Designing a minibinder for a DUF2188 domain-containing protein from Bradyrhizobium sediminis

Target sequence: MSIRRDTWYVAFRHPNGLPEAYARASRTFATELEAKQFAAERLVDGCDDVTAGTLNPHQPKRIIGSSQLPRWLGIDK

Starting binder sequence: SKKEKRRLRRMDKYMDIIRKIIRKLKVNLSSLAVDLITVAAAKVIVEYSSGLREKMIIMIKNDLKLQGENVSDSVIERIVNAVMDYLNQ

Predicted structure:
Amino acid sequence: MSIRRDTWYVAFRHPNGLPEAYARASRTFATELEAKQFAAERLVDGCDDVTAGTLNPHQPKRIIGSSQLPRWLGIDK
Amino acid sequence: SKKEKRRLRRMDKYMDIIRKIIRKLKVNLSSLAVDLITVAAAKVIVEYSSGLREKMIIMIKNDLKLQGENVSDSVIERIVNAVMDYLNQ
């Protein structure tokens, strides 16, 4: 079994009253599954502008924009 | 592994710091541009020991270009200089 090739970040904006620039935050994860779980939790919490992407320099960079997030999570339709 | 977890904690630490630096500069950037700059700069800090300023500028420009984000060189340099000032304290 190979070690996972991509590490991930998830970025998000808290829904609460701070200026948007002050509300932006992010976390990193060793696996895509962990990133998906965290992103889904942020959606349940009411965060907006939730996005994700890969960190590894030797793989094509993947960016999951907020409009693509439901498809990436498998929850659109 | 302990080494991978330590690297990810360093990523989270520096991403937090860089977001605060960008906020203090009051530059007008999209959320995606902020995310790309933050991730690129943190990755350079965590992965390299020298040439950090130049590596940050190169990686930020490449990531912004790939995602179609139009950010001036002067804004990129202001952010990178502020990050380097933090690191040299």

All structures and effects on binding described here are computed predictions, and none has been measured.

1. Problem: With the starting binder as the template, the running best that each design builds on and is compared with, what does E4M in helix 1 do? Solution: The mutation is expected to hurt binding. The binder's E4 only grazes target T7 and A30, while methionine rests against T7 alone. So small a change in contacts does not explain the result, and the template keeps E4.

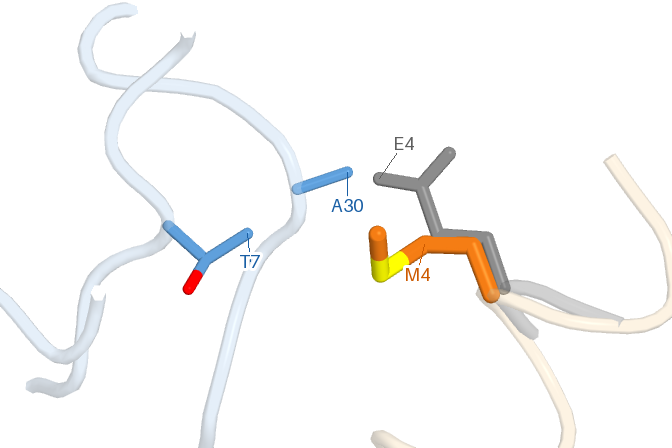
E4M is shown near target T7 and A30, with the old side chain in gray, the new one in orange and target residues in blue. Here and below, any dashes link polar atoms that lie close in one sampled model; the text goes by what most predictions agree on, which may be fewer bonds.

2. Problem: What follows from K43E, a charge reversal in helix 2? Solution: It is expected to hurt badly. The template's K43 hydrogen-bonds to the backbone of target L55. With glutamate, the binder docks differently, and E43 lies against target A11 and forms a salt bridge with target R24. That charge pair apparently cannot make up for leaving the original arrangement, so K43 stays.

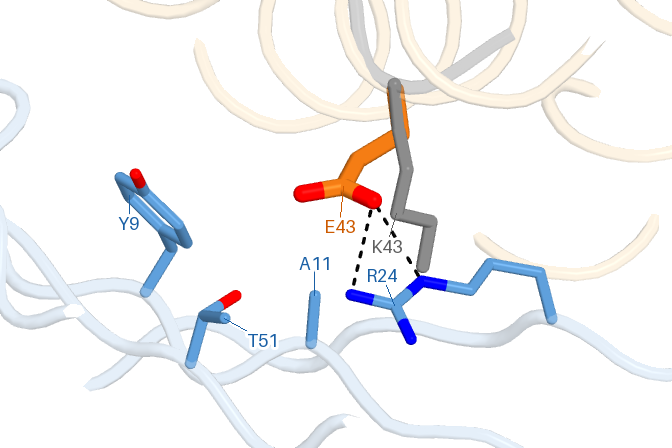
K43E is shown on overlaid binders with target Y9, A11, R24 and T51.

3. Problem: How does the helix 2 pair K43F and E47P fare? Solution: Together they are expected to hurt a great deal. The binder again sits differently, with F43 against target A11 instead of bonding to the L55 backbone. Binder position 47, previously without a lasting contact, now brushes target R24. Proline may disturb the helix, but its effect cannot be separated from the phenylalanine's, and neither is kept.

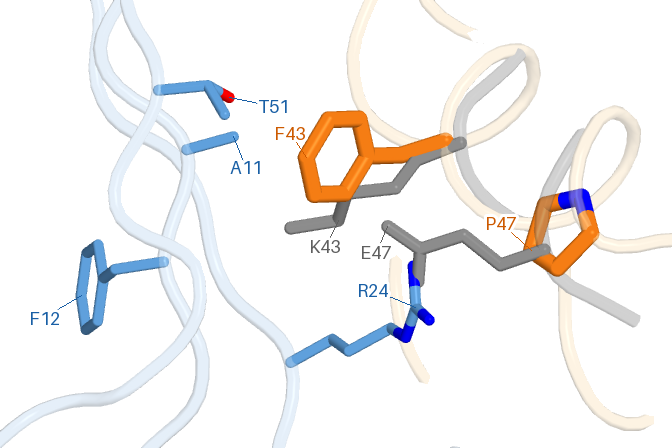
K43F and E47P are shown on overlaid binders with target A11, F12, R24 and T51.

4. Problem: What is the effect of V34Q in helix 2? Solution: This mutation is expected to help. V34 has no consistent contact with the target, whereas glutamine just reaches target R24, and the binder's L8 gains packing against target T28. A longer, polar side chain may be a better neighbor for arginine, and glutamine generally suits helices better than valine, though the light contact leaves the reason uncertain. V34Q joins the template.

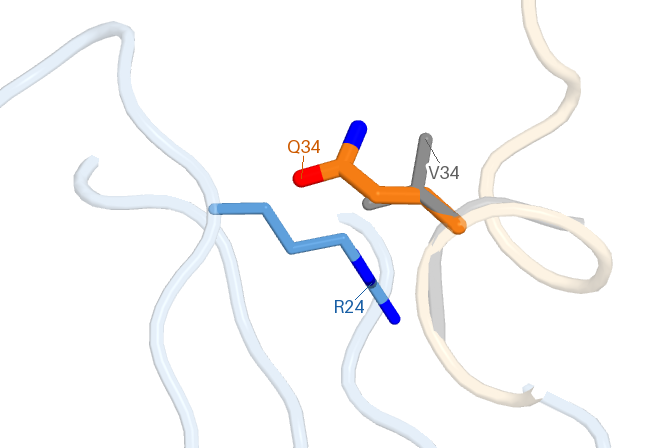
V34Q is shown beside target R24.

5. Problem: What happens with S31R and L32W, neighbors in helix 2? Solution: The pair is expected to hurt severely. In the template, S31 hydrogen-bonds to target R13 and D49 and sits against target R24, while L32 meets target I63. The variant has no reliably predicted placement. Arginine would bring bulk and positive charge close to the target's own arginines, and tryptophan may not fit, but either could be responsible. Both are dropped.

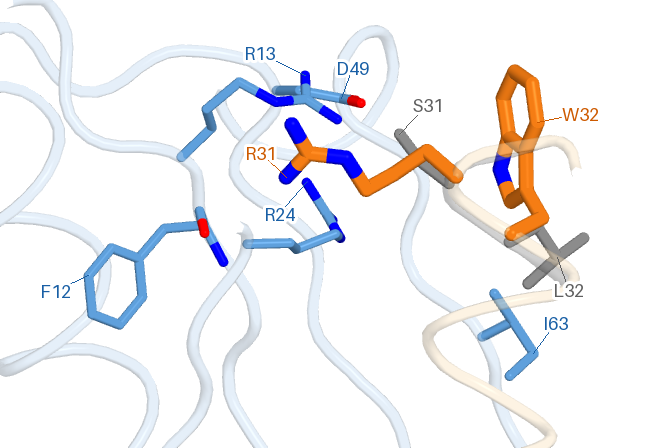
S31R and L32W are shown on overlaid binders with target F12, R13, R24, D49 and I63.

6. Problem: How does the binder respond to R19L in helix 1 with D35E in helix 2? Solution: This design is expected to hurt greatly. Despite its like charge, the binder's R19 lies along target R24, touches A25 and hydrogen-bonds to S26. The binder's D35 forms a salt bridge with target R24 and a hydrogen bond with T51. The mutant cannot be placed with confidence, perhaps because leucine has no side-chain hydrogen bond to offer or glutamate holds its charge too far out. The template is unchanged.

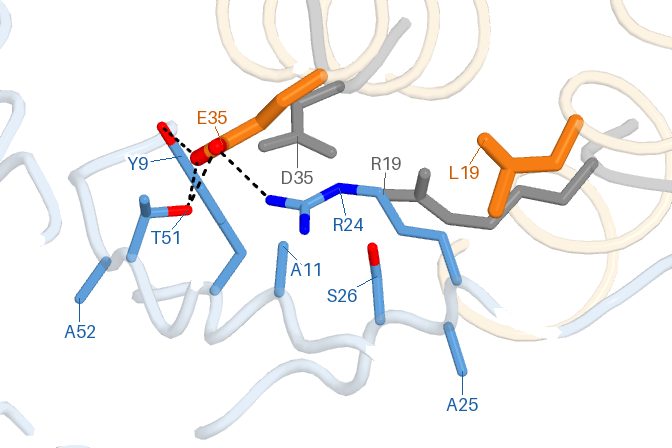
R19L and D35E are shown with target Y9, A11, R24, A25, S26, T51 and A52.

7. Problem: What does Q67F do in helix 3? Solution: Alone, it is expected to hurt sharply. The template's Q67 rests on target I63, a hydrophobic partner that might seem to invite phenylalanine, yet the predicted docking becomes unreliable. The spot may need a flexible, polar-tipped side chain more than a rigid ring. Q67 remains.

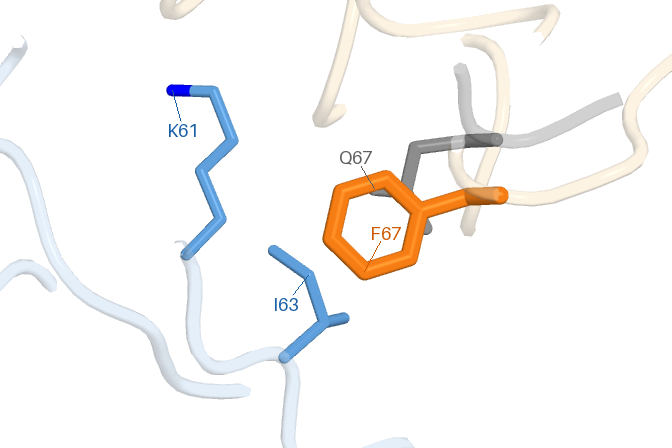
Q67F is shown near target K61 and I63.

8. Problem: What comes of L8K in helix 1? Solution: Lysine here is expected to hurt heavily. The binder's L8 nestles against target T28, F29 and A30 and makes a backbone hydrogen bond with T28. With K8, no convincing complex emerges. A charged side chain probably suits this largely nonpolar patch poorly, and leucine is retained.

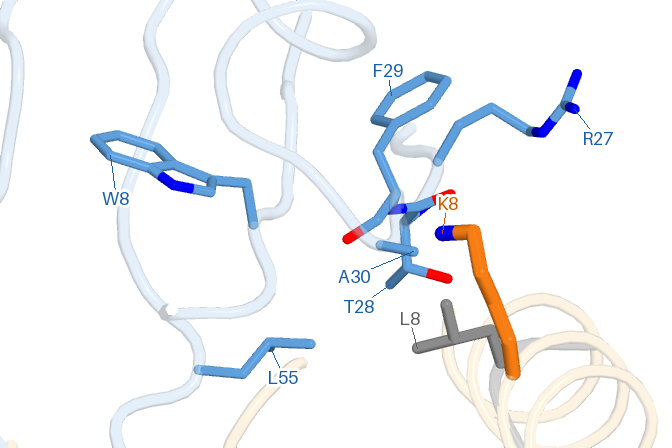
L8K is shown on overlaid binders with target W8, R27, T28, F29, A30 and L55.

9. Problem: What is the result of combining E4M in helix 1 with K43Y in helix 2? Solution: The combination is expected to help. Binder position 4 moves from grazing target T7 to lying against target I3 and R4. Y43 gives up lysine's hydrogen bond to the target L55 backbone and contacts target I3 and P57, nonpolar partners that suit a ring. The binder's R7 also gains packing with target M1 and I3 and a hydrogen bond to the M1 backbone, while its D35 loses packing against target R24. Engaging the target's N-terminus plausibly explains the gain. Since E4M alone fared worse on an earlier template and K43Y is not tested alone, the credit goes to the pair, and both enter the template.

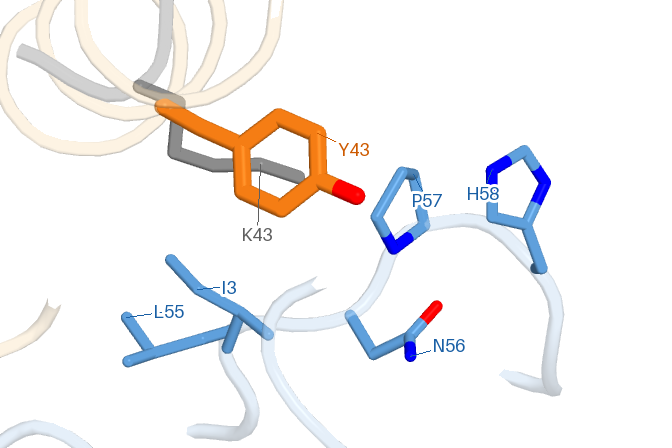
K43Y is shown with target I3, L55, N56, P57 and H58.

10. Problem: What do D12T in helix 1 and E47F in helix 2 do together? Solution: They are expected to hurt. T12 preserves aspartate's hydrogen bonding with target T28 but loses contact with target R27. In the current template, E47 touches target S2 and I3 and hydrogen-bonds to the I3 backbone, whereas F47 meets only target M1. The binder's M4 and R7 also lose some N-terminal contacts. These losses seem to outweigh new packing of binder L8 on target T7 and binder V39 on target L55, so neither mutation is adopted.

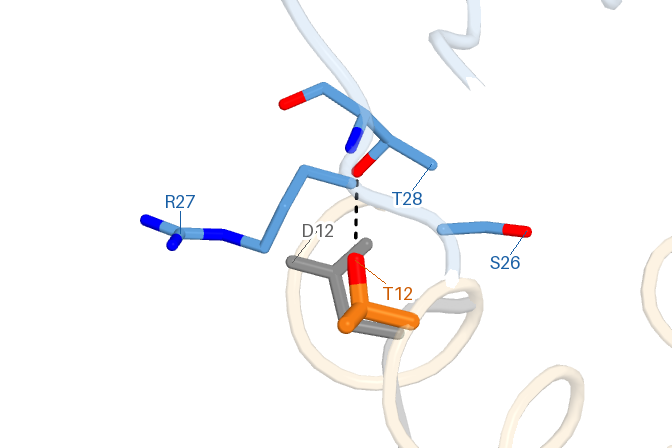
D12T is shown with target S26, R27 and T28.

11. Problem: How does L8V in helix 1 work out alongside D63Y in helix 3? Solution: This pairing is expected to hurt. The shorter V8 still touches target T28 but loses the backbone hydrogen bond and no longer reaches F29 or A30. Binder position 63 trades a salt bridge with target K61 for contact with P57 and a hydrogen bond to the L55 backbone. Some packing is gained elsewhere, but the binder's R7 and E47 lose their hydrogen bonds to the target's N-terminal backbone. The exchange appears unfavorable overall, and the template stands.

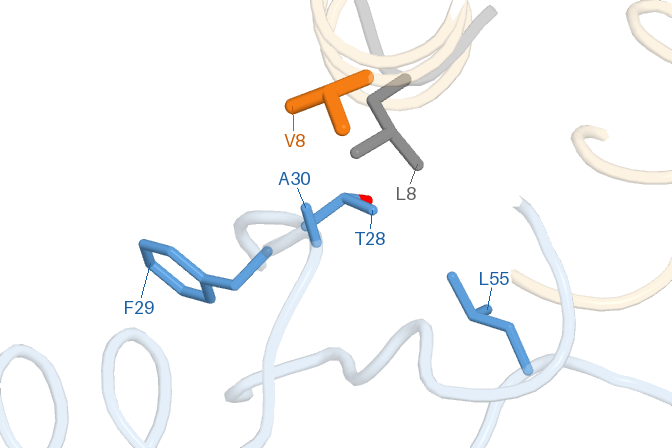
L8V is shown with target T28, F29, A30 and L55.

12. Problem: What happens when helix 2 receives L32Y and E47Y? Solution: The tyrosines are expected to hurt a great deal. The template's L32 only skims target I63, while its E47 engages target S2 and I3, including the I3 backbone. The variant finds no dependable position on the target. Either ring could crowd its surroundings or upset those contacts, and neither is carried forward.

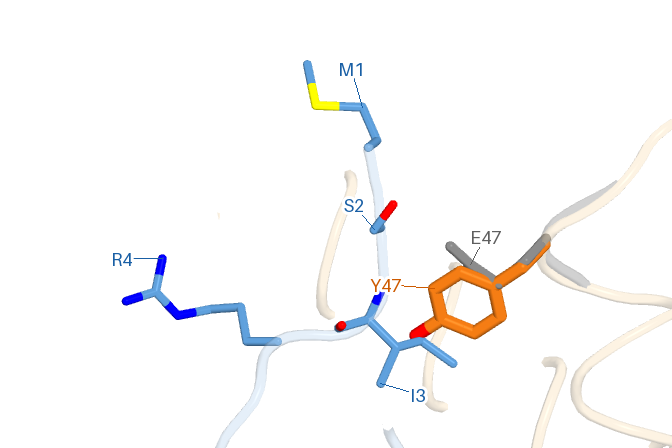
E47Y is shown on overlaid binders with target M1, S2, I3 and R4.

13. Problem: What is the effect of L32I in helix 2? Solution: Even this conservative mutation is expected to hurt badly. The binder shifts, so position 32 brushes target R5 and T28 instead of I63. Binder M4 loses target I3 and R4, and binder R7 loses its bond to the target M1 backbone. Leucine's own contact is too faint to explain this, but its shape may help set how the helices sit, which would also fit the designs with aromatic residues here. L32 stays.

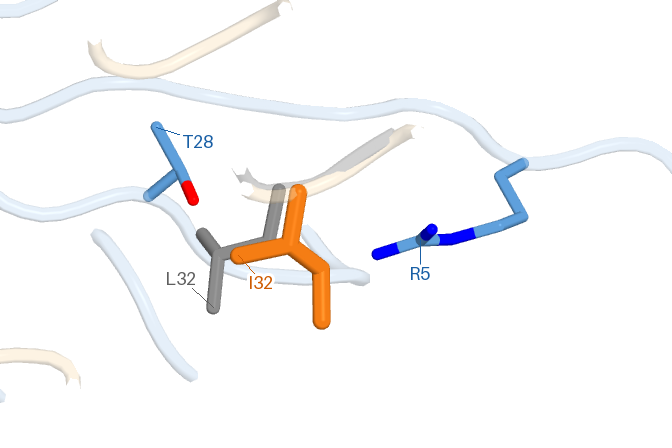
L32I is shown on overlaid binders with target R5 and T28.

14. Problem: How do D35W and E47W, both in helix 2, affect the design? Solution: They are expected to hurt severely. Tryptophan removes the carboxylate through which binder D35 pairs with target R24 and hydrogen-bonds to T51, and it also replaces the glutamate that holds target S2 and I3. No trustworthy docking is predicted. Lost polar contacts and added bulk are plausible causes at either site, so both acidic residues remain.

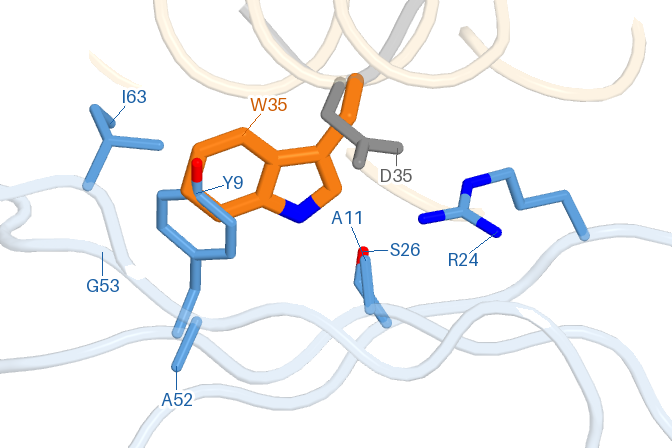
D35W is shown on overlaid binders with target Y9, A11, R24, S26, A52, G53 and I63.

15. Problem: What does V83I do in helix 4? Solution: It is expected to make little difference. Neither valine nor isoleucine makes steady contact with the target, although binder D35 regains packing against target R24. A similar side chain away from the interface seems to be tolerated without benefit, and the template keeps V83.

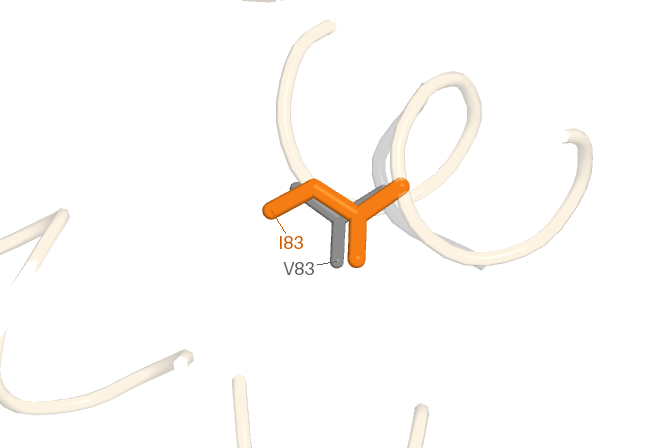
V83I is shown with no target residue close enough to draw.

16. Problem: What follows from L36Y in helix 2 with Q67V in helix 3? Solution: These mutations are expected to hurt greatly. In the template, L36 lightly touches target Y9 and I63, and Q67 leans on that same isoleucine. With both replaced, the binder's placement becomes uncertain. Tyrosine may be too large, or valine may lack glutamine's reach and polar tip. The pair is set aside.

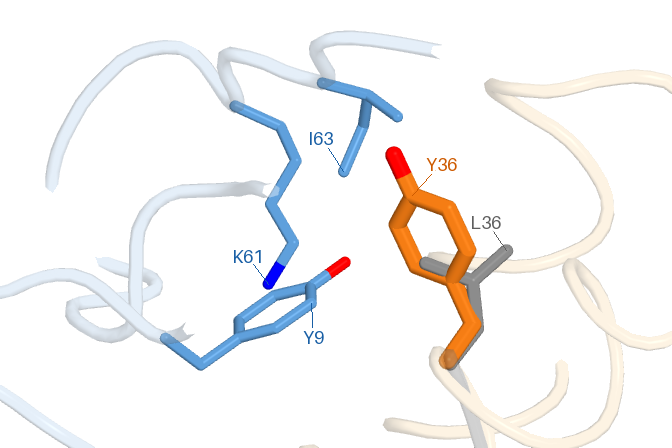
L36Y is shown on overlaid binders with target Y9, K61 and I63.

17. Problem: How do R7N and R19W, both in helix 1, fare? Solution: This design is expected to hurt sharply. The shorter N7 loses arginine's packing and hydrogen bond with target M1 and only grazes I3. W19 stays against target R24 and hydrogen-bonds to its backbone, but loses A25 and S26. Binder L36 settles against target I63, apparently too little compensation. Long reach and polar tips may matter at both sites, though their effects are not separated, and both arginines stay.

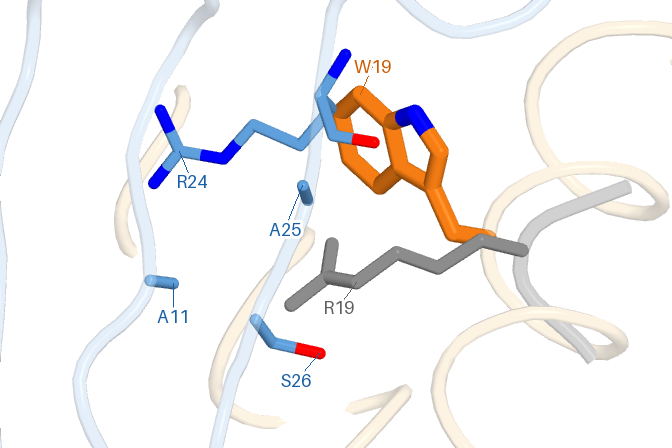
R19W is shown with target A11, R24, A25 and S26.

The best binder overall is design 9, which carries E4M, V34Q and K43Y. It has a confidently predicted interface and is expected to bind far better than the starting binder.

Final binder sequence: SKKMKRRLRRMDKYMDIIRKIIRKLKVNLSSLAQDLITVAAAYVIVEYSSGLREKMIIMIKNDLKLQGENVSDSVIERIVNAVMDYLNQ

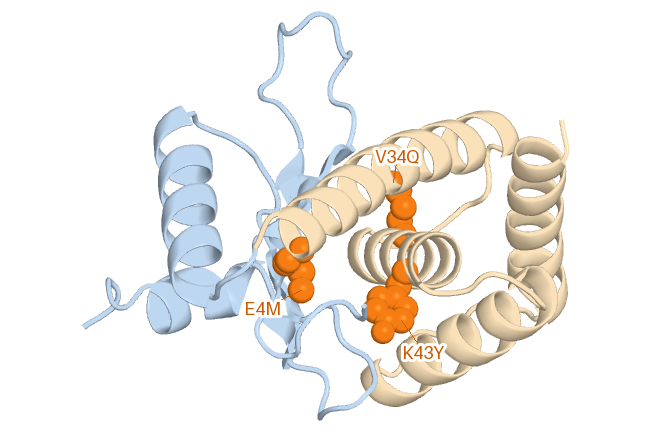
The whole final complex is shown with the target in pale blue, the binder in pale orange and side chains that differ from the start as orange spheres.

The predictions favor a binder whose first helix follows the target from R24 to A30. Leucine at binder position 8 covers target T28, F29 and A30, with the nonpolar binder residues M11 and M15 alongside. Binder D12 hydrogen-bonds to target T28, and binder R19 reaches target S26. In helix 2, the favored residues are a small hydrogen-bonding S31 facing target R13 and D49, an acidic D35 facing target R24 and T51, and glutamine at 34. Binder V39 adds nonpolar contact with target Y9.

The predictions also favor holding the target's N-terminus, with M4 and Y43 together around target I3, and R7 and E47 bonding to the backbone there. Binder Y43 and M59 cover target P57, binder D63 pairs with target K61, and binder Q67 rests on target I63.

The clearest mutations to avoid are L8K, L32I, K43E and Q67F, each expected to hurt badly on its own. Aromatic replacements at binder positions 19, 32, 35, 36, 47 and 63 also look unfavorable, though they appear only in paired mutations and cannot be blamed individually.